The target was the thiamine biosynthesis protein ThiS from Bacillales.

Target sequence: MKITVNGNGLEVQEDIKHIKGLIDFLGLEDKPLIVEHNQQILQKEAHEKAVLESGDKVEIVHFVGGG

Starting nanobody, numbered sequentially along the chain: EVQLVESGGGLVQPGGSLRLSCAASGRTDSIIAMAWFRQAPGQEREFVAGIAVVIDYELYADSVRGRFTNSRDNSKNTLYLQMNSLRAEDTAVYYCAAIVKLRRGDYDDPREYDYWGQGTLVTVSS

Computed backbone of the complex, before any changes:
Amino acid sequence: MKITVNGNGLEVQEDIKHIKGLIDFLGLEDKPLIVEHNQQILQKEAHEKAVLESGDKVEIVHFVGGG
Amino acid sequence: EVQLVESGGGLVQPGGSLRLSCAASGRTDSIIAMAWFRQAPGQEREFVAGIAVVIDYELYADSVRGRFTNSRDNSKNTLYLQMNSLRAEDTAVYYCAAIVKLRRGDYDDPREYDYWGQGTLVTVSS
Repeated sequence: MKITVNGNGLEVQEDIKHIKGLIDFLGLEDKPLIVEHNQQILQKEAHEKAVLESGDKVEIVHFVGGG
Repeated sequence: EVQLVESGGGLVQPGGSLRLSCAASGRTDSIIAMAWFRQAPGQEREFVAGIAVVIDYELYADSVRGRFTNSRDNSKNTLYLQMNSLRAEDTAVYYCAAIVKLRRGDYDDPREYDYWGQGTLVTVSS
């Protein structure tokens, strides 16, 4: 399926079904992330439940201070 | 629209403790993150402590880590800052701030915050 992540097109395998799977695919699983899925800000618990579909728009932001 | 009102500031001796409160009202369900900043006379506002509300993750400035603790009472939409082991350099006006619009910037940068309280003065003095 084809989705948009942070404004960039991304092809993902069909077995990546939820936002949590996308996070793992991107190698971000250990980071404090704020996720907007189709203009909805997700609570942490929703990462495992929010279903990905072709055409979805996802914004992923790392909650950190400066470097 | 979100409104933030700080309280709990005062005069305290070095080594003492204070608990600041920030009461949020209005469209509080839109809040993504909240933070405490402080400003001493002649200085810029500096980040103290923050929480990404939606993921329940806390971030602290190095100067306060281990001494200050954020907590929340979701039923009252109130953010608390418990300040222990206070020092003279902690003297400042403390501001509560909130983010309601997702941004890709640094969350210790005051420019990333959409709403601000009026501030509460903390003075640490002998």

All structures and outcomes described here were computational predictions, and none was confirmed by experiment.

## Design 1

The first design combined A33L in CDR1, A52V in CDR2 and D106E in CDR3. It greatly underperformed in silico, so the starting nanobody remained the template, the running best on which each design was built. A52 had rested against target I34 and F63, and A33 had grazed F63. No reliable complex emerged, perhaps because larger side chains crowded this patch.

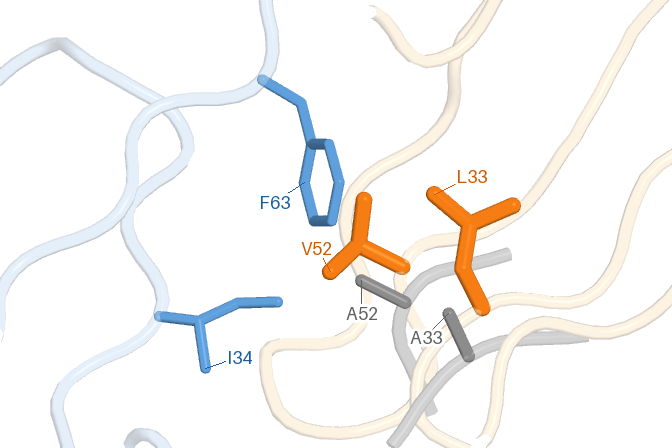
Binder mutations A52V and A33L near target I34 and F63, with old side chains gray, new ones orange and target residues blue. Each close-up shows one of several predicted models, with close polar atoms joined by dashes; the text goes by what most predictions agree on, which may be fewer bonds.

## Design 2

I32L (CDR1), V54L (CDR2) and Y107F (CDR3) together fell far short of the template in silico. I32 and V54 had both contacted target I34 and I41, while Y107 had lain against target V61 and F63. The mutations preserved hydrophobicity, yet the binder could not be placed with confidence, suggesting that shape or the tyrosine hydroxyl also mattered.

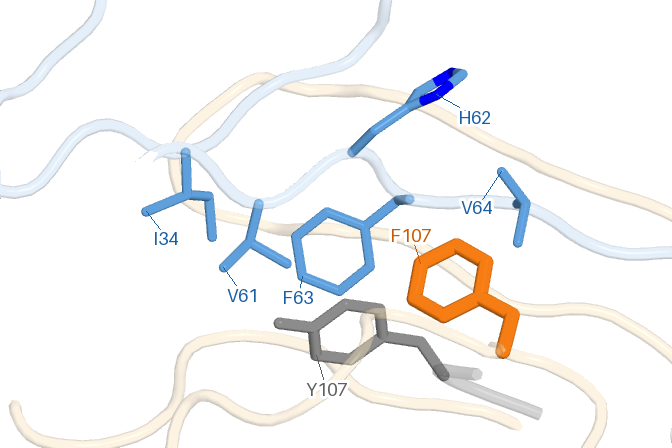
Y107F beside target V61, F63 and V64.

## Design 3

With L102V, Y107S and D108G in CDR3, the nanobody again underperformed heavily in silico. L102 had covered target I34, I41 and V61, Y107 had covered V61 and F63, and D108 had hydrogen-bonded to the target's G66 backbone. Shortening all three plausibly removed too much contact surface, and the predicted placement became uncertain.

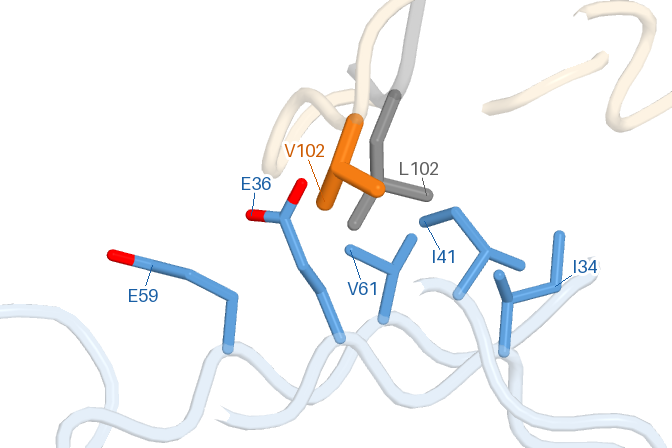
L102V near target I34, I41 and V61.

## Design 4

Pairing A33F with Y107I caused the design to underperform in silico. It added a ring where alanine had just reached target F63 and removed the ring that had lain against that residue. Either change could have disturbed the fit, but no dependable structure was available to distinguish them.

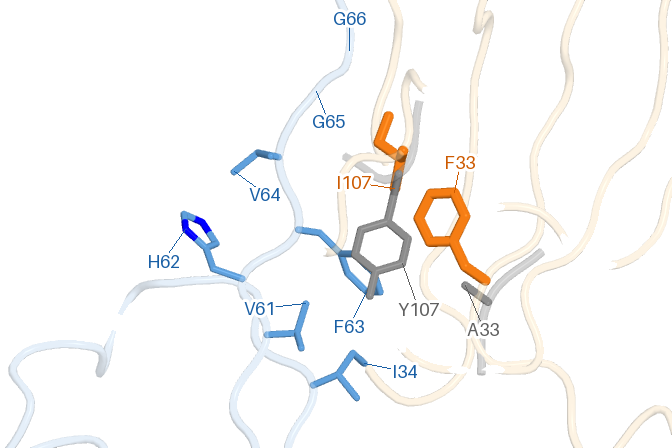
Y107I and A33F around target V61 and F63.

## Design 5

E58S in CDR2 and D106W in CDR3 outperformed the template in silico and were carried forward. D106 had only brushed the target's C-terminal tail, whereas W106 lay along its V64, G65 and G66. Glycines leave the backbone exposed, which may suit a flat ring. Binder V54 also gained contact with target Q43. Position 58 made no stable contact before or after, although an indirect contribution remained possible.

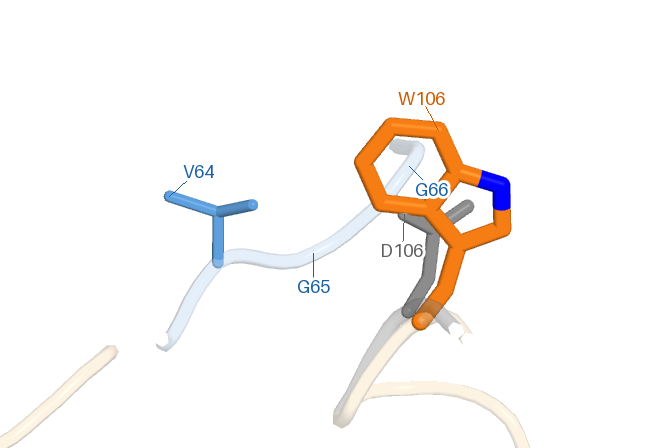
D106W alongside target V64, G65 and G66.

## Design 6

A large drop in silico followed Y57F and L59N in CDR2 with L102I in CDR3. F57 still met target P32 and F63, and I102 added target E59 to the leucine's contacts. Polar N59, however, only skimmed target F63 and V64, where leucine had made hydrophobic contact. That loss was a plausible cause, though binder V54 also parted from target Q43.

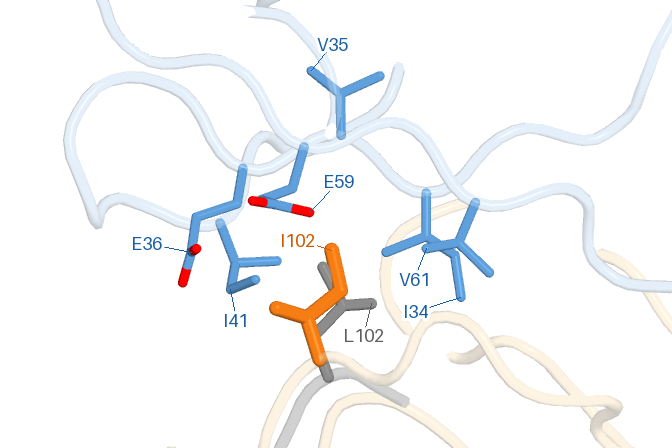
L102I among target I34, E36, I41, E59 and V61.

## Design 7

The CDR3 mutations R104G, W106A and E112Y underperformed by a wide margin in silico. Glycine gave up the arginine's salt bridge to target E59 and its hydrogen bond to the target's N6 backbone. A106 scarcely reached the tail that tryptophan had covered, and position 112 stayed out of steady contact. The effects of the two truncations could not be separated.

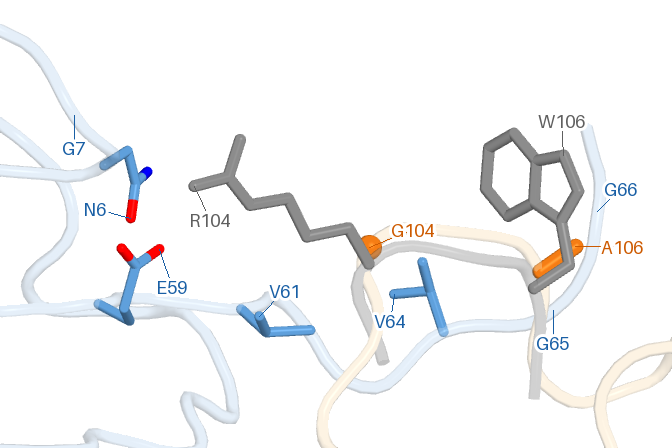
W106A and R104G with target N6, E59 and V64 to G66.

## Design 8

G50S and I51V in CDR2, combined with Y107D, were far inferior to the template in silico. Positions 50 and 51 remained at the fringe of target F63. D107 kept F63 but lost target I34, V61 and the backbone hydrogen bond to V64, while binder W106 and D108 lost contacts with the tail. A short, charged side chain probably suited this hydrophobic surface poorly.

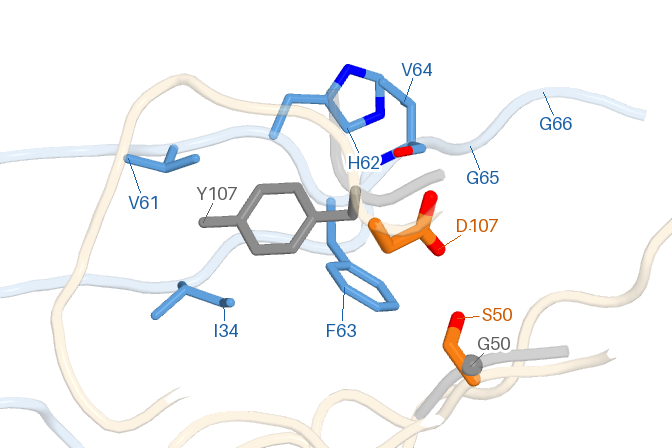
Y107D and G50S near target I34, V61, F63 and V64.

## Design 9

K101R, W106Y and E112F, all in CDR3, produced a design that outperformed in silico and became the template. Y106 covered target V64 to G66 as tryptophan had, so a smaller ring appeared sufficient. Positions 101 and 112 had no persistent target contact in either form, and binder V54 lost target Q43. The contacts did not explain the gain.

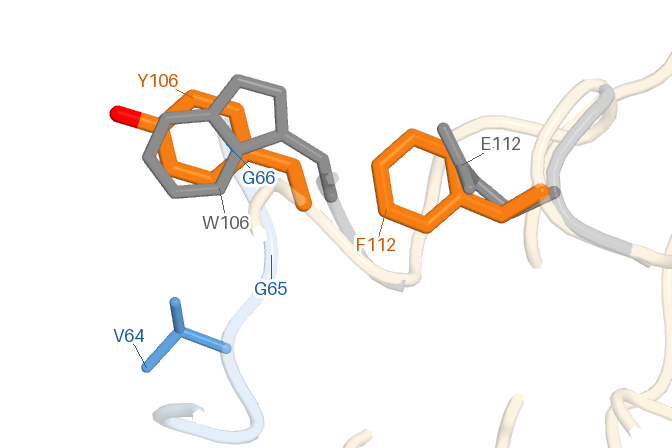
W106Y and E112F, shown with target V64, G65 and G66.

## Design 10

Introducing G50S and L59Y into CDR2 made the nanobody underperform severely in silico. S50 stayed marginal to target F63, but Y59 lost the leucine's contacts with F63 and V64. Binder Y107 exchanged its contact with target V61 for packing against V64 and G65. The bulkier residue at 59 may have fitted poorly, although G50S could also have contributed.

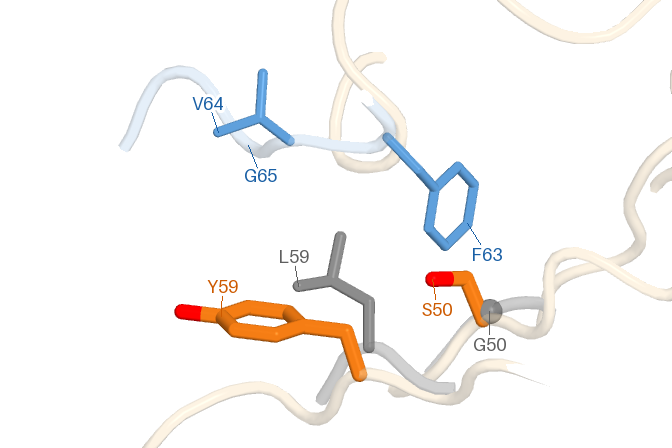
L59Y and G50S near target F63, V64 and G65.

## Design 11

I51Y and V54S in CDR2, together with R104T, outperformed in silico, and this design replaced the template. Y51 remained peripheral to target F63. S54 gave up contact with target I34 and I41 but kept the backbone hydrogen bond to target K44, which needs no particular side chain. T104 lost the arginine's links to target N6 and E59 and only grazed V61. These losses did not explain the gain, but showed that the salt bridge was dispensable in this combination.

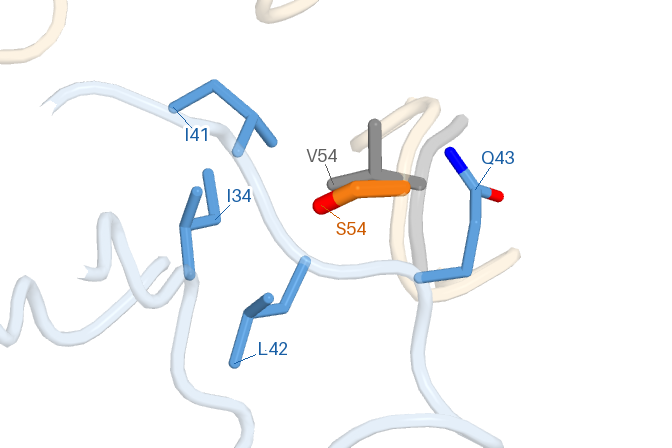
V54S beside target I34, I41, L42 and Q43.

## Design 12

The reversion S54V, accompanied by R103F in CDR3, underperformed in silico. Valine regained target I34 and I41, but binder A52 lost I34, and position 103 remained at the edge of target V61. Valine may have competed with its neighbour for this surface, though R103F could also have been responsible.

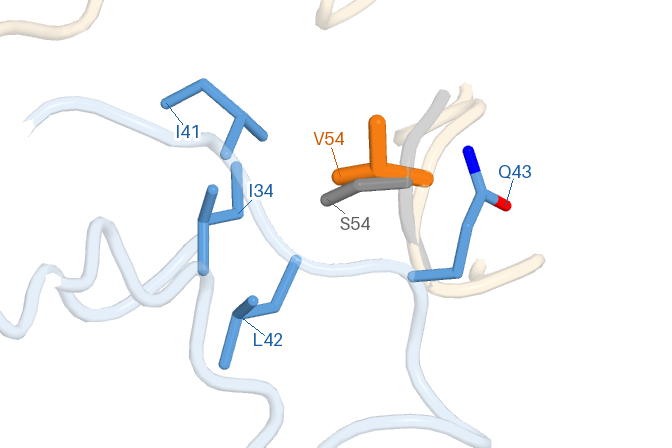
S54V next to target I34, I41, L42 and Q43.

## Design 13

The template also did better in silico than a design carrying L102I, T104S and Y106D. I102 added contacts with target E36 and E59, a questionable match for a nonpolar side chain, while S104 still hardly reached target V61. D106 hydrogen-bonded to the target's G66 backbone but left V64 and G65 uncovered. The new bond may not have compensated for the missing ring.

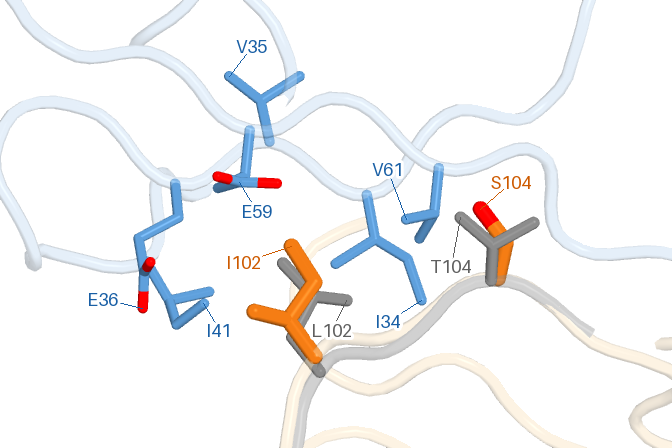
L102I surrounded by target I34, E36, I41, E59 and V61.

## Design 14

Y51F with D108S underperformed in silico. Position 51 stayed in slight contact with target F63. S108 hydrogen-bonded to the backbone of target G65, whereas aspartate had bonded to G66 and G67. A carboxylate can accept bonds from successive backbone amides and may have secured the tail better, although the lost hydroxyl at 51 was not tested alone.

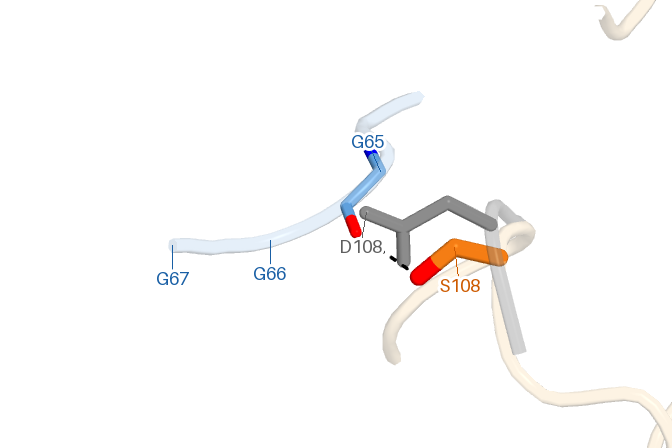
D108S along target G65, G66 and G67.

## Design 15

Performance in silico fell sharply with I55W in CDR2, Y106F and D108S. I55 had fitted against target P32, L33 and K44, where tryptophan may have been too large. The other mutations altered residues that had held the target's tail. The resulting complex was too uncertain to identify a cause.

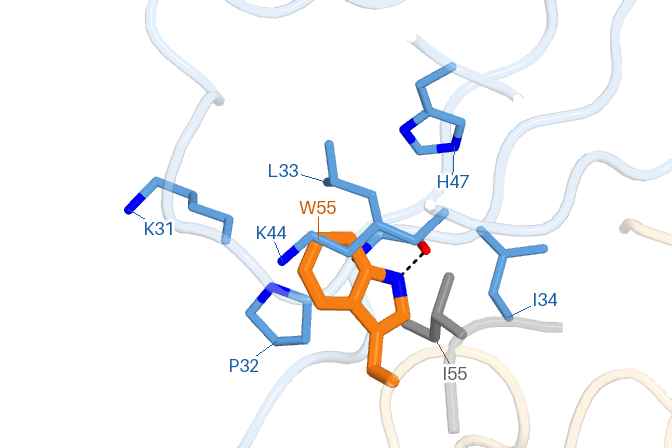
I55W near target P32, L33 and K44.

## Design 16

G50E, L59Y and L102F underperformed markedly in silico. They placed a charge at a position bordering target F63 and substituted rings for the leucines that had met target F63 and V64, and I34, I41 and V61, respectively. No credible arrangement was predicted, consistent with crowding of the hydrophobic contact surface.

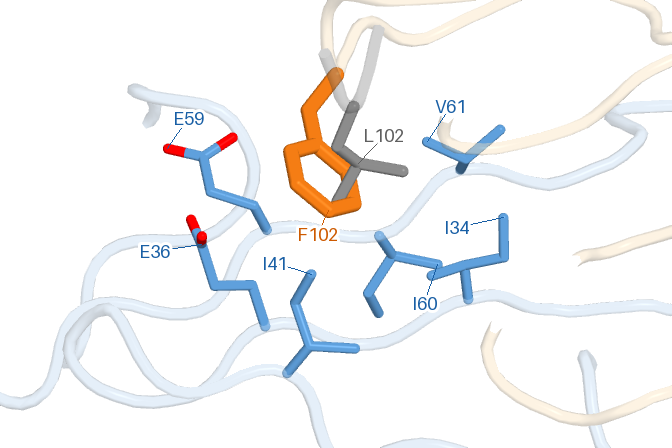
L102F near target I34, I41 and V61.

## Design 17

Restoring three original CDR2 residues through Y51I, S54V and S58E left the design far below the template in silico. V54 recovered target I34 and I41, binder I55 gained I34, and the contacts at 51 and 58 were unchanged. The added packing did not account for the decline, which might have reflected loop conformation or the returning negative charge.

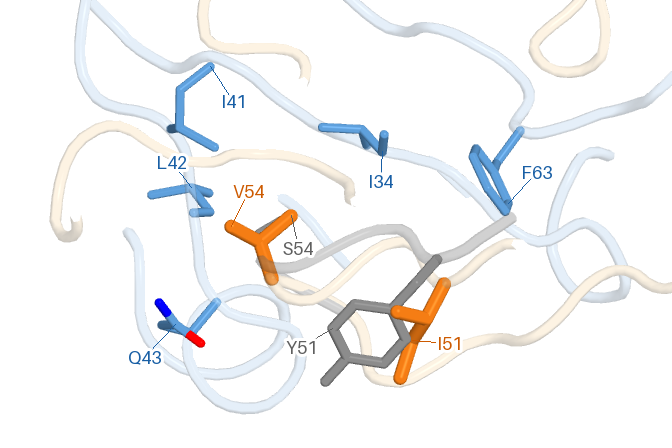
S54V and Y51I with target I34, I41 and F63.

## Design 18

The combination of I32Y, G50Y and Y106E greatly underperformed in silico and gave no trustworthy complex. It enlarged a residue that had contacted target I34 and I41, added bulk near target F63, and replaced the ring on the target's tail with an acid. Both crowding and lost packing were plausible.

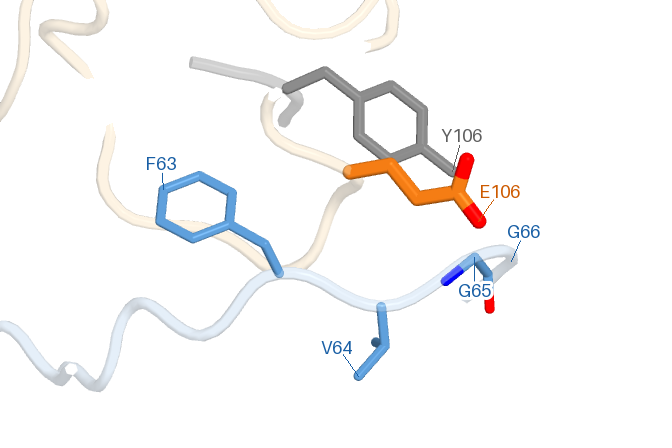
Y106E near target V64, G65 and G66.

## Design 19

G50P, L102Y and Y106R also underperformed substantially in silico. P50 made fuller contact with target F63, and Y102 hydrogen-bonded to target E36 but abandoned I34 and I41. R106 retained only target G66, and binder D108 lost its bond to target G67. The new interactions apparently failed to offset the reduced coverage of the hydrophobic patch and tail.

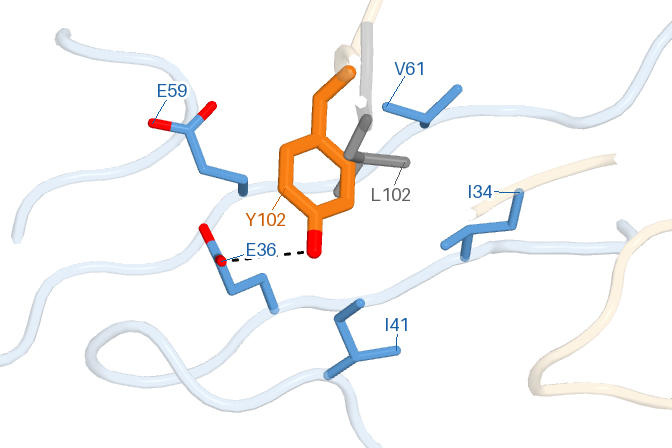
L102Y among target I34, E36, I41 and V61.

## What the predictions favored

Design 11 was the best overall. It carried I51Y, V54S, E58S, K101R, R104T, D106Y and E112F, had a confidently predicted interface, and far outperformed the starting nanobody in silico.

Final sequence: EVQLVESGGGLVQPGGSLRLSCAASGRTDSIIAMAWFRQAPGQEREFVAGYAVSIDYSLYADSVRGRFTNSRDNSKNTLYLQMNSLRAEDTAVYYCAAIVRLRTGYYDDPRFYDYWGQGTLVTVSS

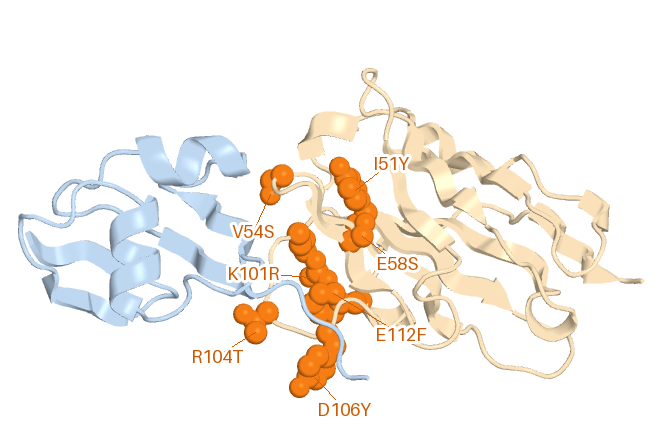
The final complex, with the target pale blue, the binder pale orange and side chains that differ from the start as orange spheres.

Because mutations were always made in groups, preferences at single positions remained inferences. The predictions favored close hydrophobic coverage of target I34, I41, V61 and F63, supplied by binder I32, A52, L59, L102 and Y107. Binder I55 and Y57 extended this surface to target P32. Along the target's tail, they favored an aromatic residue at binder position 106, tyrosine at 107 with its backbone bond to V64, and aspartate at 108 to engage the G66 and G67 backbone. Serine at 54 was enough to keep the backbone bond to target K44, and the salt bridge to target E59 was not required.

The predictions disfavored designs that enlarged the small binder residues at 33, 50 and 52 near target F63, replaced L59, L102 or Y107, or put a small or charged residue in place of the ring at 106. Extra contacts were no guarantee of improvement, especially when a new hydrogen bond came at the expense of packing on the hydrophobic patch or the tail.